# Reviewing a minibinder against an integrase arm-type DNA-binding domain

The binder covers one face of a target helix, along with a neighboring loop and a stretch near the target's N-terminus. This surface combines exposed leucines and alanines with a largely basic rim. The target is an integrase arm-type DNA-binding domain-containing protein from Rhodobacterales, and the 75-residue minibinder meets it with two helices and an acidic N-terminal loop.

Target sequence: MPSLRLTRKSVDALPLTTAGQEFYRDDILRGFGVRVGTRSKVFFAEGQVDRQTKRVSIGRADVIAVDVARKRALGLLSAMAAGRDPSADRRALRS

Starting binder: DEEDEEDPESRALLREEAEENFSKIREYAATGKLDPSQKERIEQFFERIFYIYKYLDDTKGADEVARELREFAAQ

The predicted pose of the binder on its target:
Amino acid sequence: MPSLRLTRKSVDALPLTTAGQEFYRDDILRGFGVRVGTRSKVFFAEGQVDRQTKRVSIGRADVIAVDVARKRALGLLSAMAAGRDPSADRRALRS
Amino acid sequence: DEEDEEDPESRALLREEAEENFSKIREYAATGKLDPSQKERIEQFFERIFYIYKYLDDTKGADEVARELREFAAQ
């Protein structure tokens, strides 16, 4: 999966797909990224729990600023490091 | 069209979050008796914080995290 510095400008420049999804990873925060589909771009945090990859959606790129999304991603990655599975605690995500 | 991630407010937001989560994970790491999987996740998280401090040009923060990681790995 390609990596780039995620900024408002770089995310806006990512082309929507014609089918399926494309994943782009942030080069500032390992585990932060954006999923680009046919209709939307969605930020995510991705880490490993029990040797399984967990990817938790944060929010749409047209709703949440990149710097806010990166902050939330770091909190989710912190929870994973402490052994929590944030996909089970999705309601605990904060703006 | 500006690069929001380079402005002082965005950098301050990231620094505050990094400091908060570094503190939380240090407390968790101090619990002892961690299995290899838990230890690996904590080490990976410290590495993330280290690179954030490097991005922010925060030499003091980066050095502190590197020291913490070195001590933790030696356990």

All structures and outcomes here are computed, and none has been checked by experiment. Each trial makes one or more swaps in the reference, meaning the best design so far.

## 1. E2->K + L13->Y

Binder E2, in the N-terminal loop, has no lasting target contact, while L13, in helix 1, rests against target D67 and K71. The modeled complex suggests that the pair loosens binding relative to the reference. K2 stays free, and Y13 keeps K71 but loses D67. The ring may fit less well than leucine, though neither swap is tested alone.

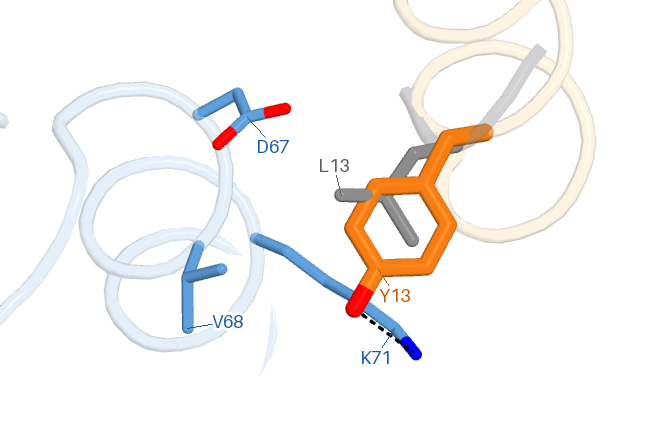
L13->Y beside target D67, V68 and K71, with the old side chain gray, the new one orange and target residues blue. Each close-up shows one of several predicted models, with close polar atoms joined by dashes; some don't hold up in repeat predictions, and the text doesn't count them.

## 2. E3->R + R48->W

Binder E3 hydrogen-bonds to target T7 and touches K9. In helix 2, R48 lies against target L29, R30 and L77 and hydrogen-bonds to the R30 backbone. This variant is expected to bind far worse. No reliable pose emerges, so charge reversal near a lysine and crowding by tryptophan are only possible explanations.

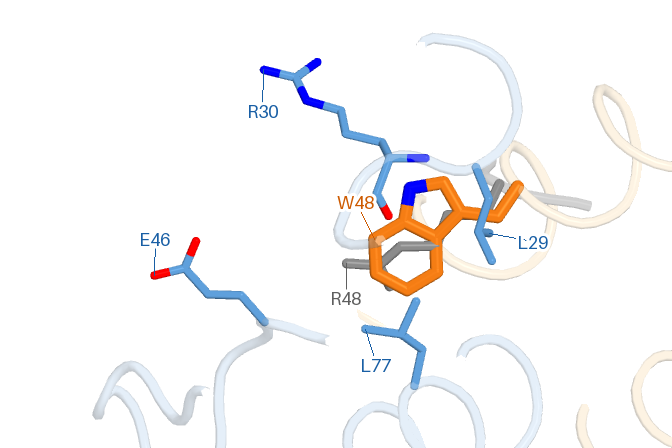
R48->W with target L29, R30, E46 and L77.

## 3. E40->R

Binder E40, in helix 2, makes no consistent contact with the target. With arginine there, the predicted grip tightens, and the variant becomes the reference. R40 sits near target R51, a like charge, so the contacts do not explain the gain.

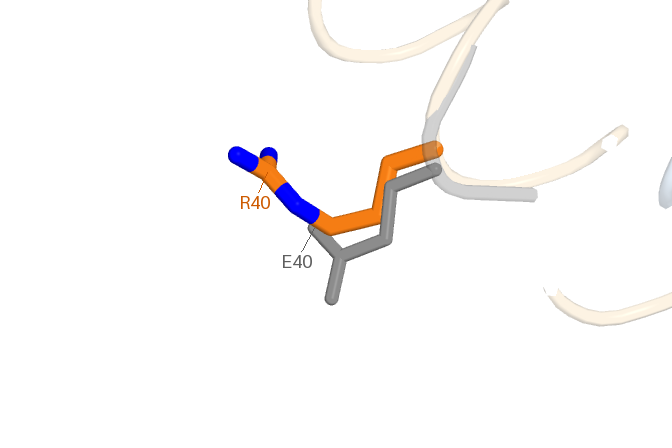
E40->R, with no target residue close enough to be drawn.

## 4. E5->Y

In this reference, E5 of the binder's loop leans on target T7. The calculations indicate that tyrosine disfavors complex formation. Y5 only grazes target R5, and binder E6 loses its salt bridge to that arginine, although binder S37 gains contact with target R51. A bulky ring may displace the loop.

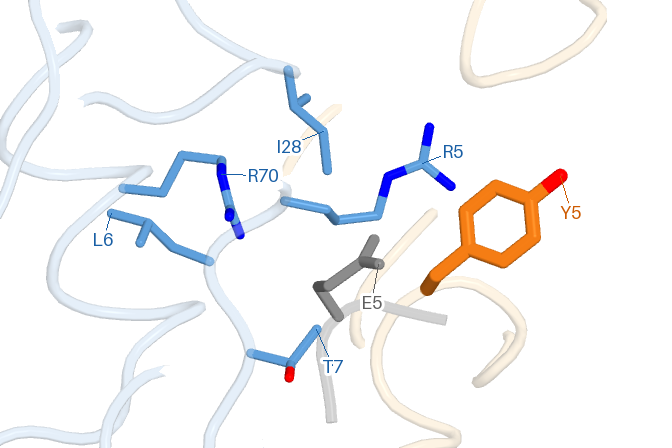
E5->Y among target R5, L6, T7, I28 and R70.

## 5. E5->R

The same binder glutamate, resting on target T7, now becomes arginine. With this swap, the predicted complex is weaker. The new side chain scarcely reaches target R5, binder D4 takes over the T7 contact, and the E6 salt bridge again disappears. Charge repulsion may contribute, but the resemblance to tyrosine suggests bulk as a shared cause.

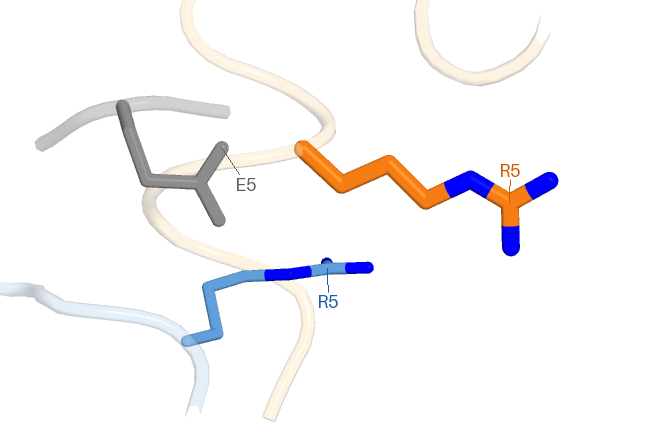
E5->R near target R5, with the old binder laid onto the new pose.

## 6. E17->T

Binder E17, in helix 1, lies across target K71 and L74. The modeled complex suggests that threonine tightens binding, and the swap is carried forward. T17 keeps both contacts, and binder N21 now reaches L74 too. A short, uncharged side chain plausibly lets the helices settle together around this leucine.

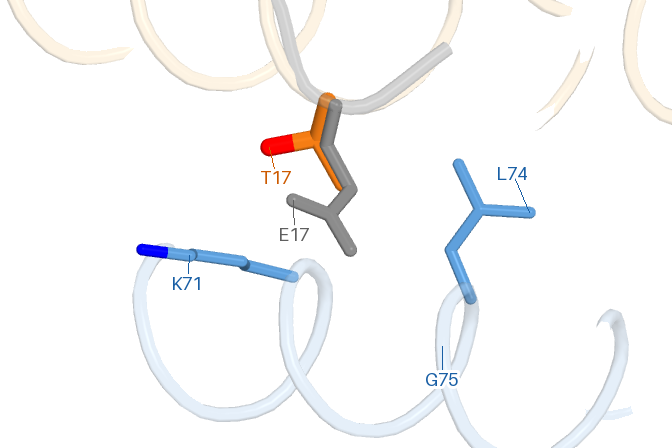
E17->T facing target K71, L74 and G75.

## 7. E3->Q + N21->H

Binder E3 now forms a salt bridge with target R8, while N21, in helix 1, touches target L74 and hydrogen-bonds to S78. The variant is predicted to bind better, and both swaps join the reference. Q3 merely brushes R8, whereas H21 retains the asparagine's contacts and adds target G75. The ring may fill the space over that glycine, but the credit cannot be divided between the swaps.

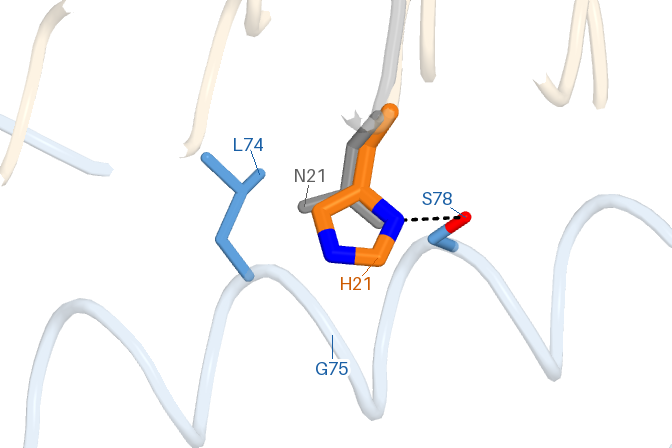
N21->H over target L74, G75 and S78.

## 8. T17->M

Binder T17, which sits against target K71 and L74, is changed to methionine. The predicted grip loosens sharply. M17 keeps only K71. Binder E5 loses its hydrogen bond to the target D67 backbone, and S10 and L13 no longer nestle against D67. New contacts from binder S10 and L14 to K71, and from I25 to target A81, suggest that the longer side chain shifts helix 1.

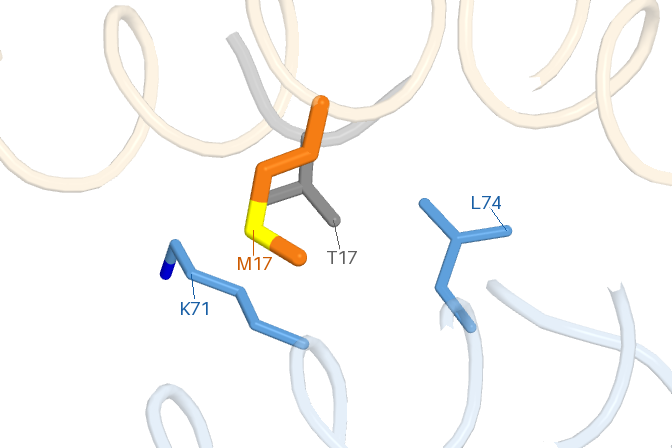
T17->M beside target K71 and L74.

## 9. L14->R + R41->M

Binder L14, in helix 1, rests on target R70. R41, in helix 2, touches target Q48 and hydrogen-bonds to the M80 backbone. The calculations indicate that the pair strongly disfavors complex formation, and they yield no dependable pose. Arginine at 14 could repel R70, and methionine cannot supply the side-chain hydrogen bond, so either swap might be responsible.

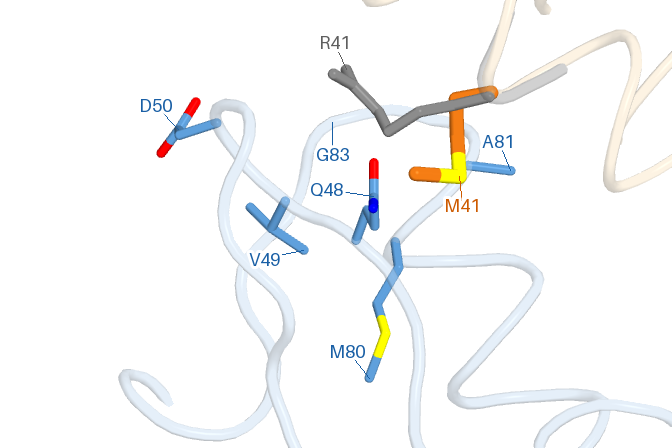
R41->M near target Q48, M80 and A81, with the variant laid onto the earlier design's pose.

## 10. T17->Q + R41->K

Binder T17 contacts target K71 and L74, and R41 reaches target Q48 and the M80 backbone. When both swaps are introduced, the modeled complex is much weaker. Q17 loses L74, as methionine did, and K41 keeps Q48 without the M80 hydrogen bond. Binder E5 and L13 lose interactions with target D67, and I49 leaves L74. Excess length at 17 fits the pattern, though lysine may share the blame.

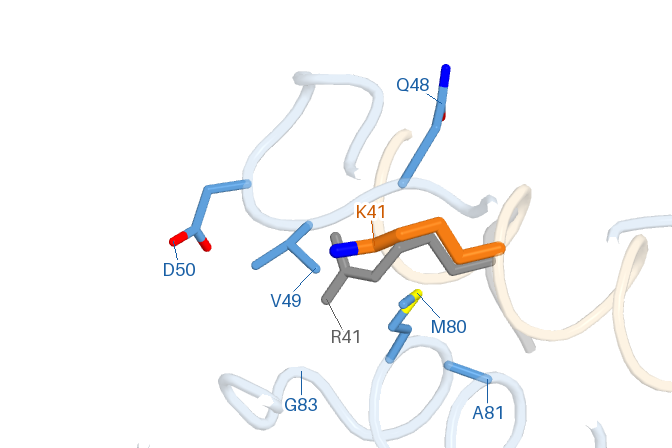
R41->K near target Q48, V49, D50 and M80.

## 11. S37->D + Y51->V

In binder helix 2, S37 skims target R51 and Y51 has no stable partner. The modeled complex suggests that the swaps leave binding about unchanged, so the reference stands. D37 settles against R51 without a salt bridge, and V51 lightly touches target D27 and I28. Both positions appear peripheral.

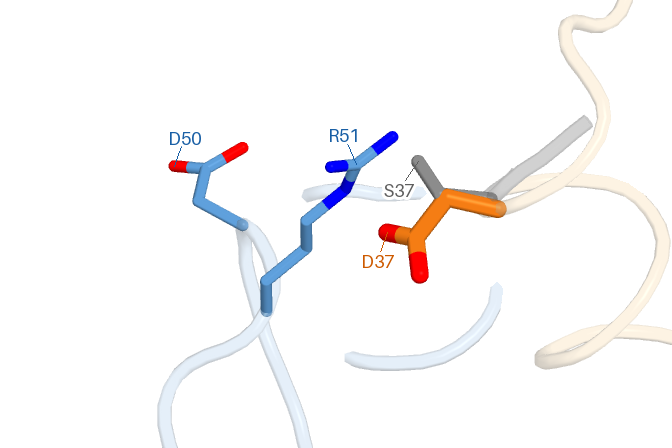
S37->D beside target D50 and R51.

## 12. R48->L

Binder R48 lies against target L29, R30 and L77, with a hydrogen bond to the R30 backbone. The leucine variant is expected to bind about equally and is not adopted. L48 touches the same residues without the hydrogen bond, suggesting that arginine serves here largely through its hydrocarbon stem. Contacts from binder E5, H21 and I25 to target D67, L74 and S78, respectively, also lapse with little net effect.

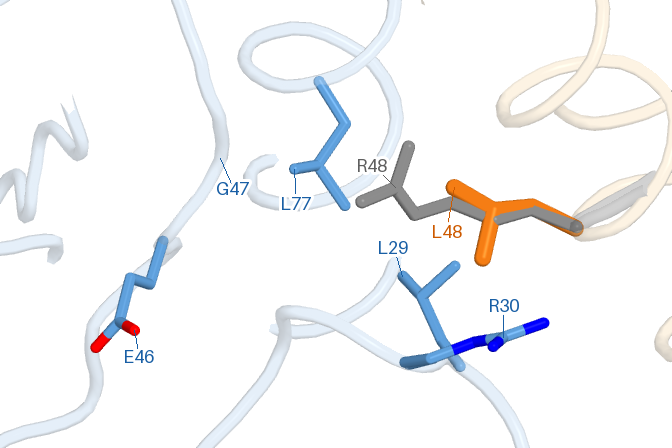
R48->L among target L29, R30, E46, G47 and L77.

## 13. L14->F + K24->F

In binder helix 1, L14 touches target R70, while K24 makes no regular contact. With phenylalanine at both, the predicted grip loosens. F14 adds target I28, and F24 and binder I25 reach target A82 and A81, respectively. However, binder E5, S10 and L13 all lose interactions with target D67. The rings may pull helix 1 away from that aspartate, although neither is isolated.

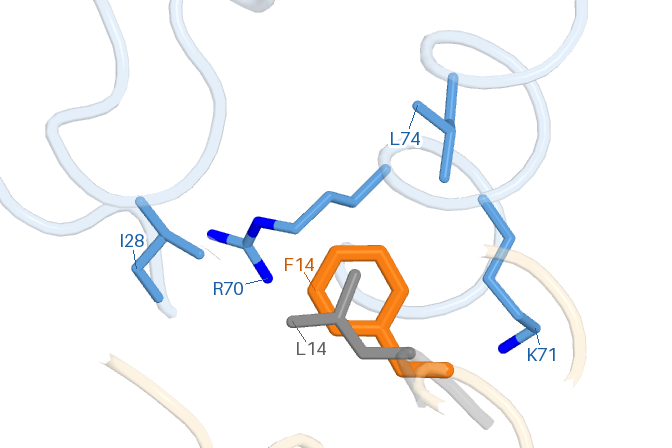
L14->F with target I28, R70, K71 and L74.

## 14. E5->A

In this reference, binder E5 touches target T7 and V66, hydrogen-bonds to the D67 backbone despite their like charges, and forms a salt bridge with R70. The calculations indicate that alanine is roughly neutral toward complex formation, and the reference is kept. A5 contacts only target R5. The glutamate's interactions thus seem dispensable, which suggests that tyrosine and arginine suffered from their size, albeit in an earlier reference.

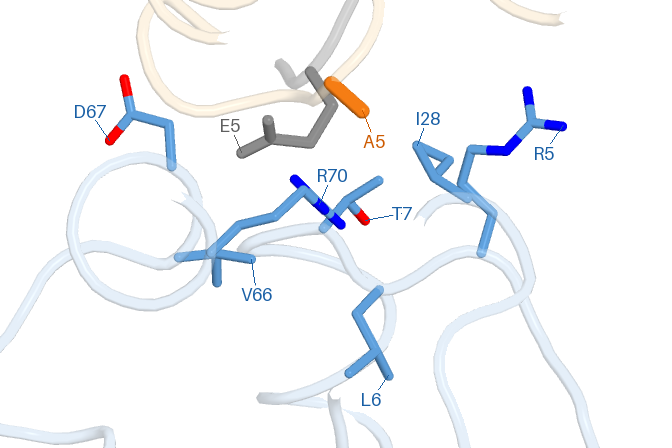
E5->A near target R5, T7, V66, D67 and R70.

## 15. L14->V + R48->Y

Binder L14 leans on target R70, and R48 meets target L29, R30 and L77. With these swaps, the predicted complex is far weaker. V14 hardly reaches R70, while Y48 adds target G31 but lacks the R30 backbone hydrogen bond. Binder Y51 and I52 gain contacts with that target loop, as I49 leaves target L74 and E5 loses T7 and its D67 hydrogen bond. Since leucine at 48 tolerates losing the R30 bond, ring bulk or the shorter valine is a likelier cause.

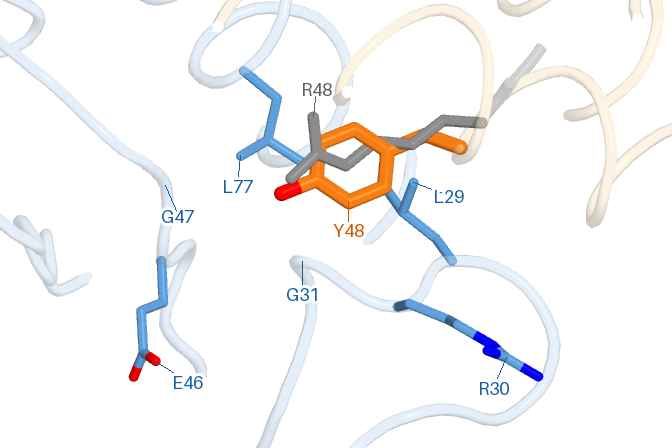
R48->Y among target L29, R30, G31 and L77.

## 16. Q3->D + Y55->H

Binder Q3 brushes target R8, and Y55, in helix 2, covers target R5 and I28. The modeled complex suggests little change in binding, and neither swap is kept. D3 grazes target T7, while H55 holds I28 alone. Binder E5 picks up target R5 and drops its D67 hydrogen bond. This edge of the interface seems able to rearrange at little cost.

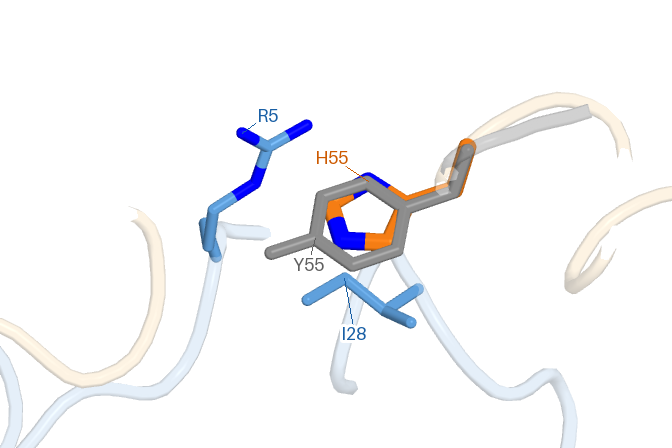
Y55->H next to target R5 and I28.

## 17. A18->D + I25->F

In binder helix 1, A18 just reaches target L74 and I25 rests on target S78. This variant is predicted to bind far worse, and no trustworthy pose is found. Aspartate would put a charge beside a hydrophobic leucine, and phenylalanine could crowd the target helix, but the effects cannot be separated.

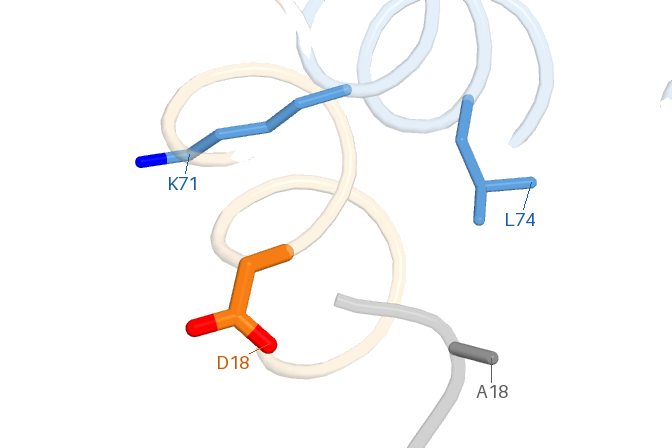
A18->D near target K71 and L74, with the variant laid onto the earlier design's pose.

## 18. S37->D

Binder S37, in slight contact with target R51, is changed to aspartate on its own. The predicted grip stays about as it was, and so does the reference. D37 now lies near target D50, and binder R40 near target R51, both like-charge pairings. An acid appears to find no useful partner here.

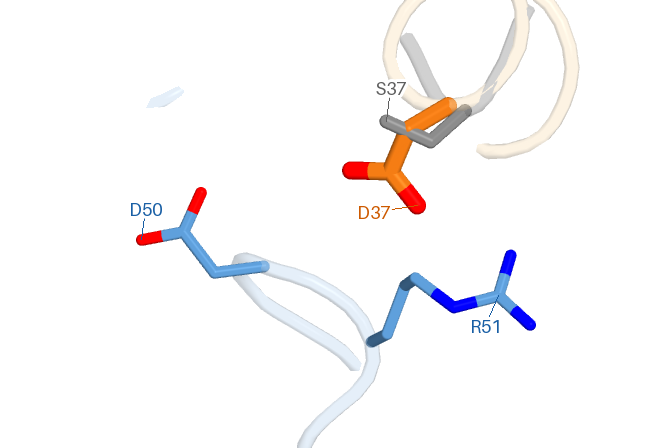
S37->D with target D50 and R51.

## The resulting design and what the target favors

The best design comes from trial 7 and carries E3->Q + E17->T + N21->H + E40->R. It is predicted to bind far better than the starting binder, with a confidently modeled interface.

Final binder: DEQDEEDPESRALLRETAEEHFSKIREYAATGKLDPSQKRRIEQFFERIFYIYKYLDDTKGADEVARELREFAAQ

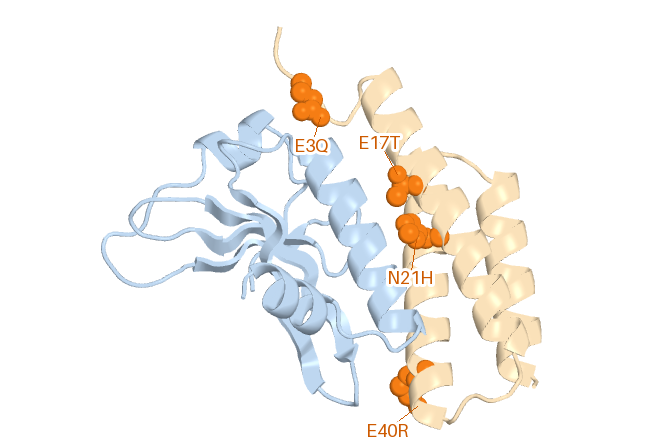
The whole final complex, with the target pale blue, the binder pale orange and side chains that differ from the start as orange spheres.

The predictions favor a close fit along the target helix from D67 to A82, centered on L74. Binder F45, I49 and I52 give that leucine a hydrophobic cover, though they are never varied. Binder position 17 does best with short threonine, and longer side chains fare worse. Histidine at 21 spans target L74, G75 and S78, with its benefit seen only alongside Q3.

Binder S10 and L13 hold target D67, and several variants predicted to be weaker lose contact there. Binder L14 against target R70, R41 bonded to the target M80 backbone, and A18 and I25 are sensible to retain, although the evidence comes only from paired swaps. At binder 48, the predictions accept arginine or leucine against target L29, R30 and L77, while both variants with an aromatic ring there do far worse.

At the edges, the predictions favor arginine over glutamate at binder 40 for reasons that remain unclear, and they tolerate the changes tried at 37, 51 and 55. They argue against bulky side chains at binder 5, and against adding contacts at the expense of helix 1's seating on the target.